The target is a SnoaL-like domain-containing protein from Actinomycetes, possibly just one domain of it: MADRLAISELVHRYAGYVDARRFDEVAELFTADAELIVPQPPEHLEPHVRHTGHAGVRKALSALGGVIRTQHGILGEIYTASDTAAGDTATGQIAGVAHHWIDSDGKLTDHVWYLRYNDVYRRGEQGWRIAVRTLSIDAIESRPARKVRT

The starting design is a 68-residue minibinder: MLTREEKMRLIREDAERLIDELMEEYKKENPDLDDSEISKLVFKKIKEILRKKYGNEDVNNFFKYFII

Folding the sequences together gives this model.
Amino acid sequence: MADRLAISELVHRYAGYVDARRFDEVAELFTADAELIVPQPPEHLEPHVRHTGHAGVRKALSALGGVIRTQHGILGEIYTASDTAAGDTATGQIAGVAHHWIDSDGKLTDHVWYLRYNDVYRRGEQGWRIAVRTLSIDAIESRPARKVRT
Amino acid sequence: MLTREEKMRLIREDAERLIDELMEEYKKENPDLDDSEISKLVFKKIKEILRKKYGNEDVNNFFKYFII
């Protein structure tokens, strides 16, 4: 695959920028017409809700306004080059974990998603971008937390 | 009498509507704040509104899952 390192950079920047709450920079990792398809737990751990474009990405991320702090970890990355002659698309299967620290009436809890991204990437004039990110949840864990840095 | 699923659906519908409305309003009123800061203010307000309407326990349970 011609640009594995550039594509992997998108995946790791998504995690870092989300945790830093740099939402404009998260949106810029996506194509202008991108799709972000996310689960709707607890009833739907499979992909369920579609968000379109940079505005859709920002709307999905706005849910983190109710969360004190997140940590998104990348656990595994498998990339496959496109079979097109242009070499301008690729796919990724990413395993990850997302910690969400939430305070509910003085009770601090860590809500953990063990998750997968099924990604389509596209190369344009400005480089590689995420064209489709499909998120599913393998498992949810919830546990008390003692302290979170605010 | 509403089932738990029906109440969660109603809370979600109200939350989605309030997010759309208040994000737009707060951005207009606070042009110097970024989206993350706006979201924080909006969600604080949405939790207040929803807790008054649906009660603390059910709203806290809903927001446990309203994450990404």
């Amino acid at each position: 695959m011609a640009d594995r390192l550039a594509i992997s950079e998108l995946v790791h920047r998504y995690a870092g920028y989300v945790d830093a709450r740099r939402f404009d920079e998260v949106a810029e990792l996506f194509t202008a017409d991108a799709e972000l398809i996310v689960p709707q737990p607890p009833e739907h751990l499979e992909p369920h809700v579609r968000h379109t474009g940079h505005a859709g990405v920002r709307k999905a991320l706005s849910a983190l306004g109710g969360v004190i702090r997140t940590q998104h970890g990348i656990l595994g990355e498998i990339y496959t080059a496109s079979d097109t002659a242009a070499g301008d698309t690729a796919t990724g299967q990413i395993a990850g974990v997302a910690h969400h620290w939430i305070d509910s009436d003085g009770k601090l809890t860590d809500h953990v998603w063990y998750l997968r991204y099924n990604d389509v990437y596209r190369r344009g004039e400005q480089g590689w971008r995420i064209a489709v990110r499909t998120l599913s949840i393998d498992a949810i864990e919830s546990r008390p937390a003692r302290k979170v840095r605010t | 009498m509403l089932t738990r699923e029906e109440k969660m659906r109603l809370i979600r519908e109200d939350a989605e509507r309030l997010i759309d409305e208040l994000m737009e309003e707060y951005k207009k009123e606070n042009p110097d704040l970024d989206d993350s800061e706006i979201s924080k203010l909006v969600f604080k307000k949405i939790k207040e509104i929803l807790r008054k309407k649906y009660g603390n326990e059910d709203v806290n349970n809903f927001f446990k899952y309203f994450i990404i």

The target's site includes a helical stretch from Arg58 to Gly66, strand residues such as His100, His111 and Trp113, and a loop from Gln40 to Glu43. The binder meets it with three helices and a short tail. All structures and binding effects here are computed, and none has been measured in an experiment. Each trial mutates the binder and is compared with the baseline, the best design so far.

## Trial 1

Q: Binder Arg12, in the first helix, rests against target Gln40, while binder Lys40, in the second, grazes target Gly65. What does Arg12→Tyr/Lys40→His do?

A: The pair is predicted to diminish binding and is dropped. Tyr12 only brushes target Gln40 and Val49, and His40 stays marginal. Binder Glu16 gains a salt bridge to target Lys59, but binder Ile68 loses target Ala60. Looser packing may be responsible, though neither mutation is isolated.

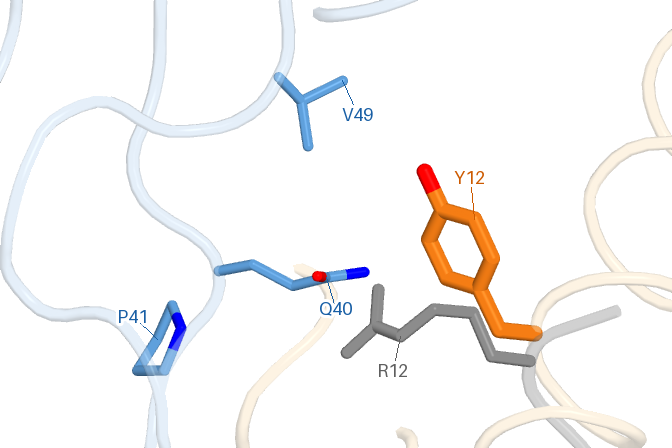
Arg12→Tyr is shown with the old side chain gray, the new one orange, and target Gln40, Pro41 and Val49 blue. The close-ups each come from a single predicted structure, whose polar contacts are dashed; some don't hold up in repeat predictions, and the text doesn't count them.

## Trial 2

Q: With binder Arg12 against target Gln40 and the tail's Phe66 against target Ala63, how does Arg12→Glu/Phe66→Leu fare?

A: It is predicted to diminish binding greatly, so the baseline stays. The binder has no reliable modelled placement, leaving no contacts to show whether the charge reversal, the lost ring or both matter.

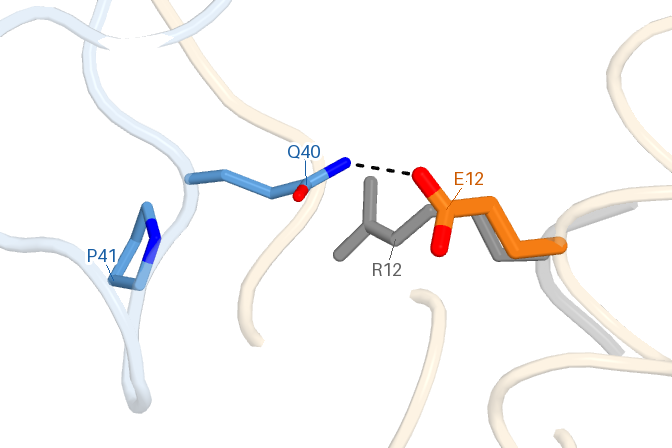
Arg12→Glu appears beside target Gln40 and Pro41.

## Trial 3

Q: Binder Asp20, in the first helix, forms a salt bridge with target Lys59, and binder Lys64, in the third, lies against target His111. What follows from Asp20→Glu/Lys64→Asp?

A: Binding is predicted to diminish, and neither mutation is kept. Glu20 finds no steady partner. Asp64 retains target His111 and hydrogen-bonds to target Ser104, while binder Ile68 reaches target Val38. The lost salt bridge may outweigh these gains.

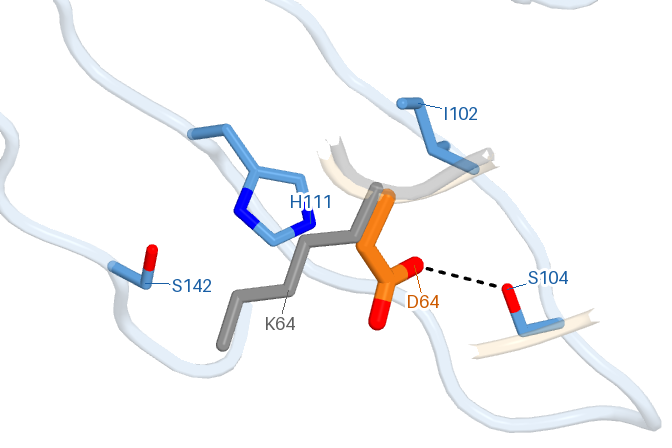
Lys64→Asp is shown with target Ile102, Ser104, His111 and Ser142.

## Trial 4

Q: In the binder's third helix, Asn60 sits against target Ser104 and hydrogen-bonds to target Asp105. What is the effect of Asn60→Gln?

A: This mutation is predicted to diminish binding sharply and is discarded. Gln60 still meets Ser104 but loses the hydrogen bond. One extra methylene probably puts the amide out of position for Asp105.

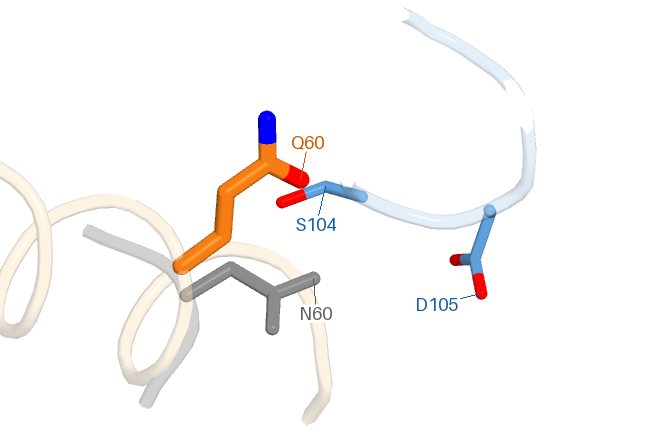
Asn60→Gln appears with target Ser104 and Asp105.

## Trial 5

Q: Binder Lys64 leans on target His111. What happens with Lys64→Arg, which preserves the positive charge?

A: Arginine is predicted to diminish binding, so lysine stays. Arg64 lies against the same histidine, and the contacts do not explain the loss.

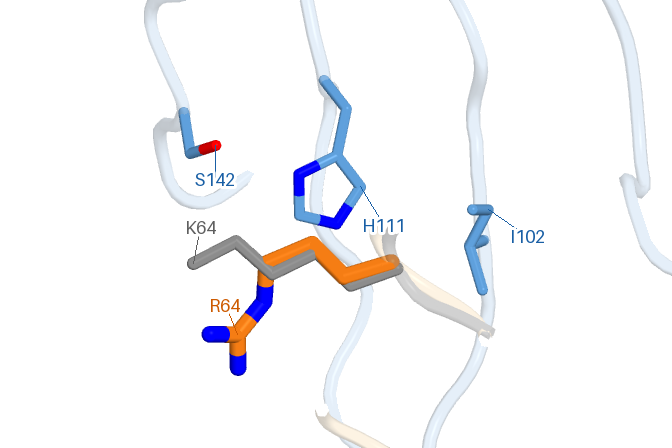
Target Ile102, His111 and Ser142 are drawn around Lys64→Arg.

## Trial 6

Q: The binder's tail sets Ile67 against target His100 and Trp113. What does removing that side chain with Ile67→Gly do?

A: It is predicted to boost binding and enters the baseline. Gly67 only skims target Ala63, Leu64, His100 and Trp113. However, binder Ile68 gains packing against target Val38, and binder Arg12 forms a salt bridge with target Glu43. Glycine is small and permits unusual backbone angles, which may let the neighbouring isoleucine settle more fully.

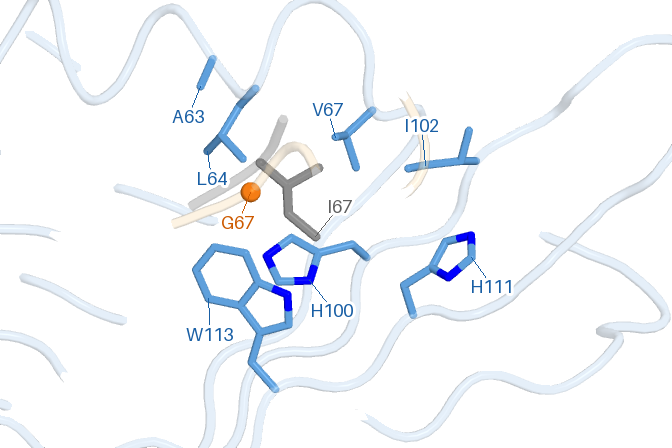
Ile67→Gly is shown among target residues including Ala63, Leu64, His100 and Trp113.

## Trial 7

Q: In the binder's second helix, Asp35 makes a salt bridge with target Arg58 but sits near the like charge of target Asp24. Binder Ser36 meets target Arg21 and Phe23. How does Asp35→Leu/Ser36→Ala fare?

A: Together they are predicted to boost binding, and both carry forward. Leu35 lies against target Phe23 and Arg58, while Ala36 keeps serine's partners. Relieving repulsion and covering an aromatic ring with nonpolar side chains plausibly outweigh the lost salt bridge, though each mutation's share is unknown.

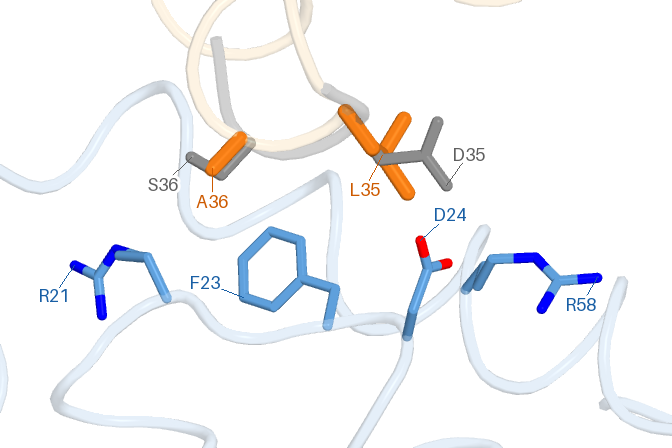
Asp35→Leu/Ser36→Ala appears with target Arg21, Phe23, Asp24 and Arg58.

## Trial 8

Q: Binder Ser39, in the second helix, contacts target Ser62, and binder Phe66 contacts target Ala63. What comes of Ser39→Gly/Phe66→Ile?

A: Predicted binding is about the same, and the baseline stands. Gly39 just grazes target Ser62 and Gly65, while Ile66 keeps Ala63. Binder Arg12 gains a hydrogen bond to the backbone of target Pro41, and binder Arg51 a salt bridge to target Asp105. Binder Lys47 loses its hydrogen bond to the backbone of target Gly66, so gains and losses may cancel.

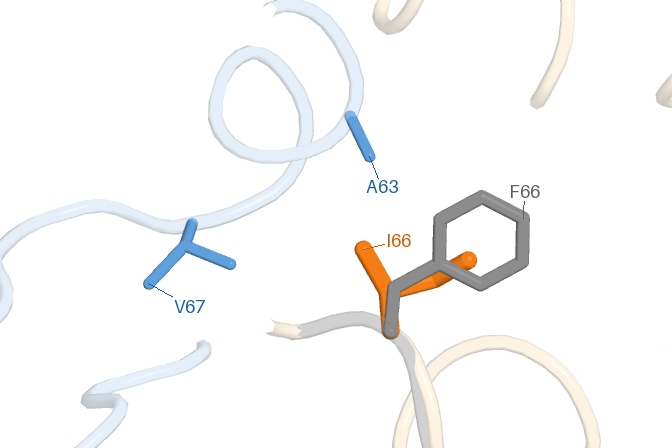
Phe66→Ile is drawn beside target Ala63 and Val67.

## Trial 9

Q: Binder Arg51, in the second helix, hardly reaches target Asp105, and binder Phe66 rests on target Ala63. What about Arg51→Lys/Phe66→Ile?

A: This pair is predicted to boost binding and joins the baseline. Lys51 forms a salt bridge with Asp105, and Ile66 holds Ala63. Again binder Arg12 gains its bond to target Pro41, and binder Lys47 loses its bond to target Gly66. The salt bridge may help, but trial 8 makes a similar one without a net gain, and neither mutation is tested alone.

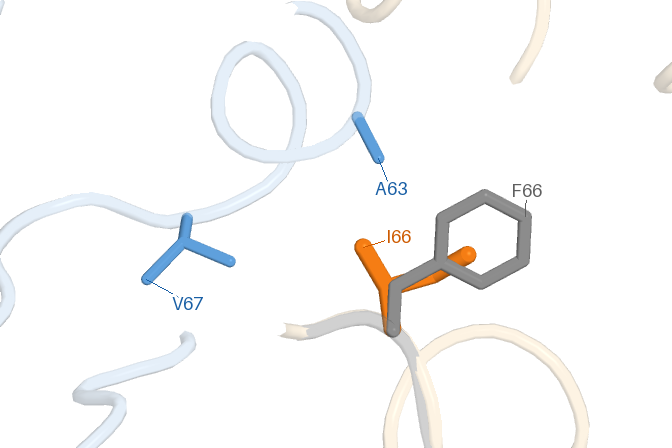
Target Ala63 and Val67 are shown with Phe66→Ile.

## Trial 10

Q: Binder Arg12 now engages target Gln40, Pro41 and Glu43. Binder Phe43, in the second helix, covers target Ser62, Ala63, Gly65 and Gly66. What does Arg12→Tyr/Phe43→Met do?

A: It leaves predicted binding essentially unchanged and is not adopted. Tyr12 touches and hydrogen-bonds to Gln40 but gives up arginine's other partners, and Met43 loses Ser62. New contacts may compensate: binder Glu5, Glu16 and Met23 meet target Glu43, Lys59 and Ser62, respectively.

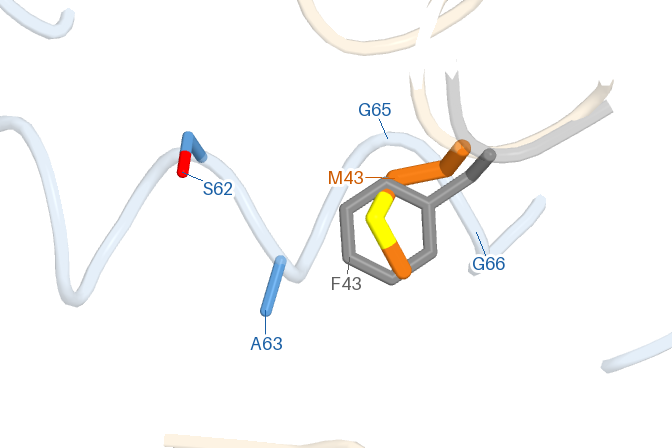
Phe43→Met appears with target Ser62, Ala63, Gly65 and Gly66.

## Trial 11

Q: Binder Lys64 still lies against target His111. What happens when Lys64→Gln removes its charge?

A: Little change in binding is predicted, and lysine remains. Gln64 keeps the histidine contact, and binder Asn56 gains a hydrogen bond to target Asp105. A positive charge seems dispensable here.

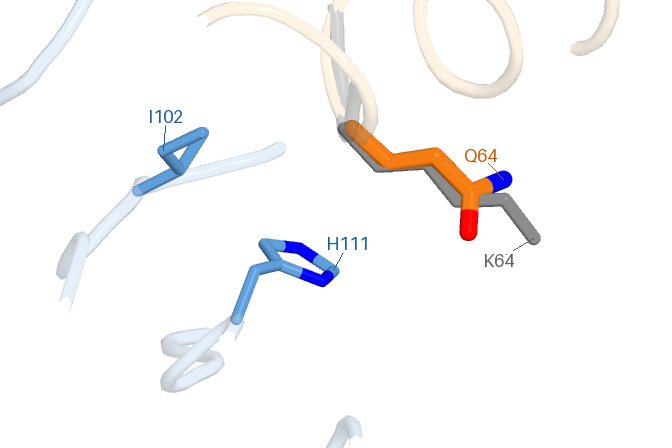
Lys64→Gln is shown beside target Ile102 and His111.

## Trial 12

Q: Binder Arg12 holds target Gln40, Pro41 and Glu43, while binder Phe63, in the third helix, brushes target Ile102. How does Arg12→Tyr/Phe63→Met compare?

A: Binding is predicted to hold about steady, so the baseline stays. Tyr12 lies against Gln40 and Pro41 and keeps the backbone hydrogen bond, but not the salt bridge. Met63 meets target Gly66. Binder Met8, Glu16 and Met23 gain target Pro42, Lys59 and Ser62, respectively, while binder Phe43 loses Ser62. These exchanges appear to balance.

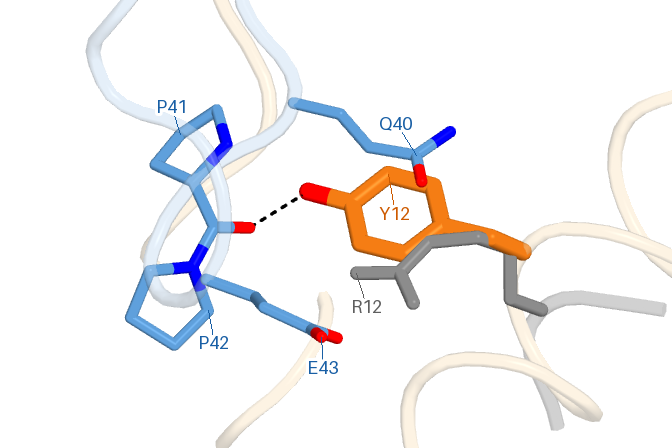
Arg12→Tyr is drawn with target Gln40, Pro41, Pro42 and Glu43.

## Trial 13

Q: Binder Glu16, in the first helix, skims target Gln40, much as binder Phe63 skims target Ile102. What results from Glu16→Asp/Phe63→Met?

A: The pair is predicted to be roughly neutral and is set aside. Asp16 has no lasting contact, Met63 meets target Gly66, and binder Phe43 loses target Ser62. Both replaced side chains probably contribute little.

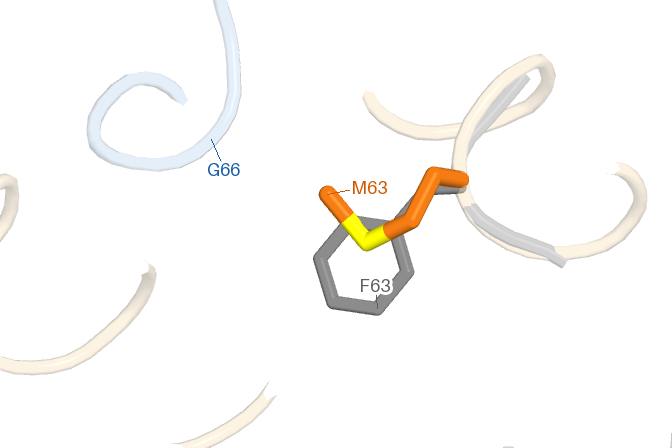
Phe63→Met appears next to target Gly66.

## Trial 14

Q: Binder Tyr65, ending the third helix, rests against target Pro41, Pro42 and Ile140, and binder Arg12 engages target Gln40, Pro41 and Glu43. What does Arg12→Tyr/Tyr65→Ile do?

A: The combination is predicted to diminish binding and is dropped. Tyr12 retains only Gln40, and Ile65 only the prolines, although binder Glu16 gains target Lys59 and binder Phe63 gains target Gly66. Aromatic rings often stack well on proline, so losing the ring at 65 along with arginine's polar bonds may loosen the hold on this loop.

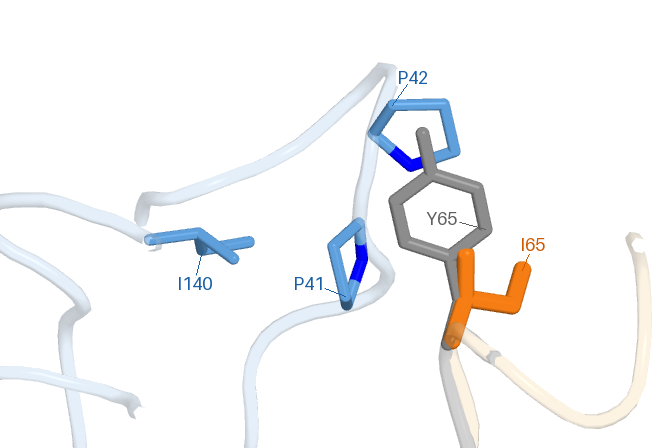
Tyr65→Ile is shown with target Pro41, Pro42 and Ile140.

## Trial 15

Q: Binder Glu5, early in the first helix, has no steady target partner. What does the charge reversal Glu5→Lys bring?

A: Predicted binding hardly moves, and the mutation is not kept. Lys5 grazes target Glu43, and binder Ala36 loses target Arg21. The opposite charges probably meet too loosely to matter.

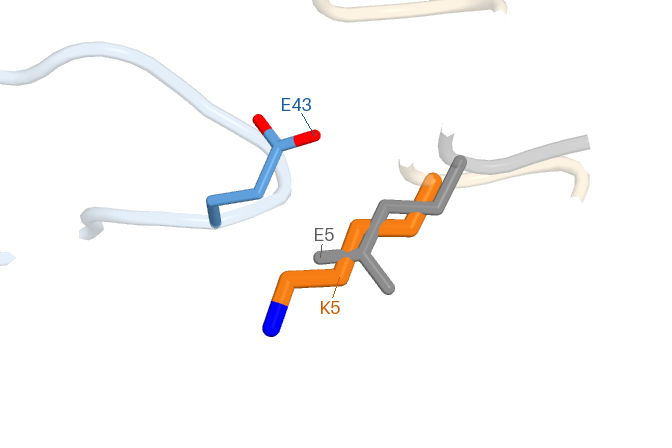
Glu5→Lys is drawn near target Glu43.

## Trial 16

Q: Binder Ser39 and Phe43 both contact target Ser62, and Phe43 also covers target Ala63, Gly65 and Gly66. How does Ser39→Ala/Phe43→Met fare?

A: No appreciable change in binding is predicted, and the baseline stands. Ala39 keeps Ser62, Met43 keeps the other three, and binder Met23 also reaches Ser62. The target helix seems to remain similarly covered.

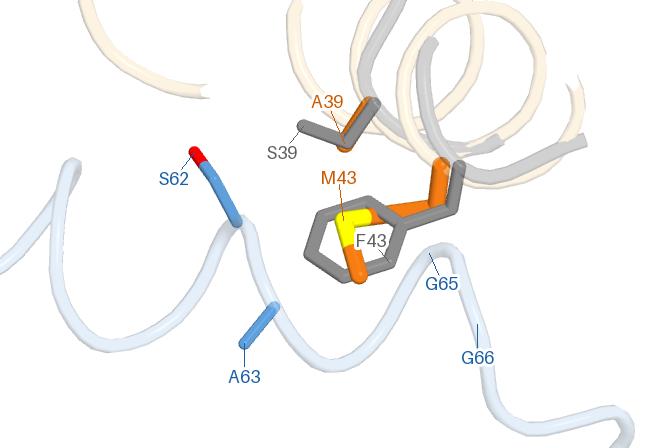
Ser39→Ala/Phe43→Met appears with target Ser62, Ala63, Gly65 and Gly66.

## Trial 17

Q: Binder Glu5 lacks a stable contact, whereas binder Tyr65 meets target Pro41, Pro42 and Ile140. What follows from Glu5→Arg/Tyr65→His?

A: Binding is predicted to stay much the same, and neither carries forward. Arg5 brushes target Glu43, His65 keeps the prolines but loses Ile140, and binder Lys47 regains its hydrogen bond to target Gly66. Taken with trial 14, this suggests that a flat ring matters more than reaching Ile140, though the accompanying mutations differ.

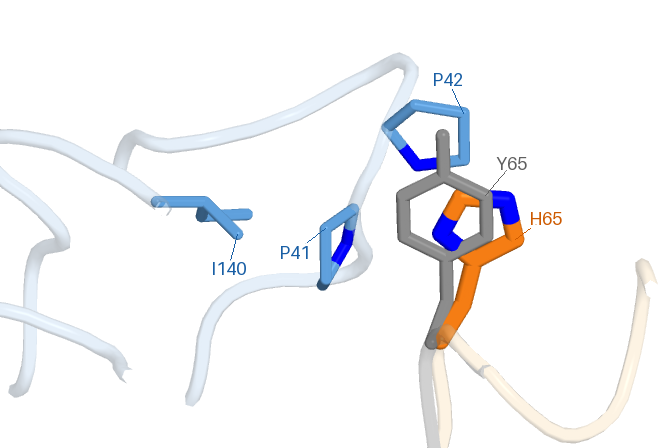
Target Pro41, Pro42 and Ile140 are drawn with Tyr65→His.

## Trial 18

Q: Binder Phe43 spans target Ser62, Ala63, Gly65 and Gly66. What does Phe43→Met do alone?

A: It is predicted to leave binding about level, so phenylalanine stays. Met43 keeps all but Ser62, and binder Lys47 hydrogen-bonds to the backbone of target Asp103. A flexible nonpolar chain apparently covers these small residues about as well as a ring.

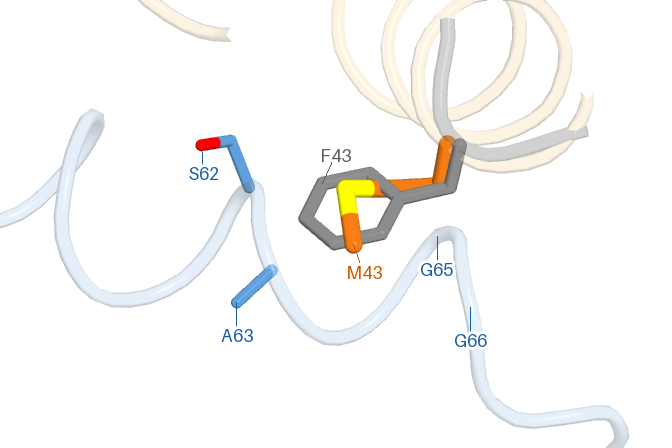
Phe43→Met is shown beside target Ser62, Ala63, Gly65 and Gly66.

## The resulting design

The best design carries Asp35→Leu/Ser36→Ala/Arg51→Lys/Phe66→Ile/Ile67→Gly. Together these mutations are predicted to boost binding greatly over the start, and the interface is modelled with confidence.

Its sequence is: MLTREEKMRLIREDAERLIDELMEEYKKENPDLDLAEISKLVFKKIKEILKKKYGNEDVNNFFKYIGI

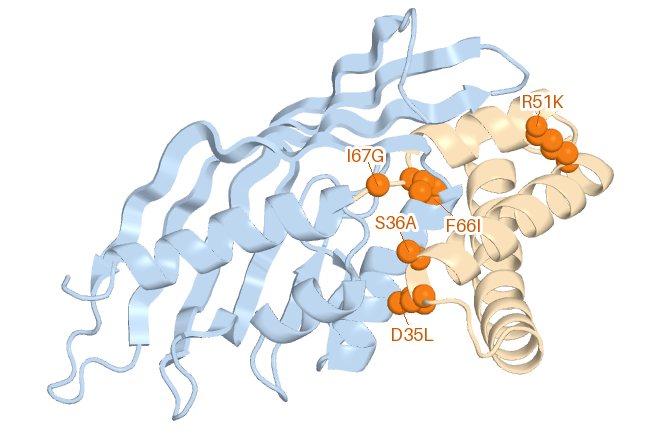
The whole final complex shows the target in pale blue and the binder in pale orange, with side chains that differ from the start as orange spheres.

## What this target wants

The predictions favor nonpolar coverage of the target's helical surface: binder Leu35 and Ala36 at target Phe23, and phenylalanine or methionine at binder position 43 over target Ala63, Gly65 and Gly66. In the binder's tail, they favor Ile66 and Gly67 leading into Ile68, which nestles against target Val38, Ala60, Leu61 and Leu64 while its backbone hydrogen-bonds to target His72 and His100.

Around this packing, they favor well-placed polar groups. Binder Asn60 and Lys51 engage target Asp105, binder Asp20 pairs with target Lys59, and binder Arg12 holds the target's Gln40 to Glu43 loop, although tyrosine is tolerated there in some combinations. A ring at binder position 65 appears to suit that loop's prolines, and lysine or glutamine at 64 suits target His111.

On the binder, the predictions argue against glutamine at 60, arginine at 64 and the bulk of isoleucine at 67. They also disfavor Arg12→Tyr/Lys40→His, Asp20→Glu/Lys64→Asp, Arg12→Tyr/Tyr65→Ile and especially Arg12→Glu/Phe66→Leu, though those warnings apply to the pairs rather than to either mutation alone.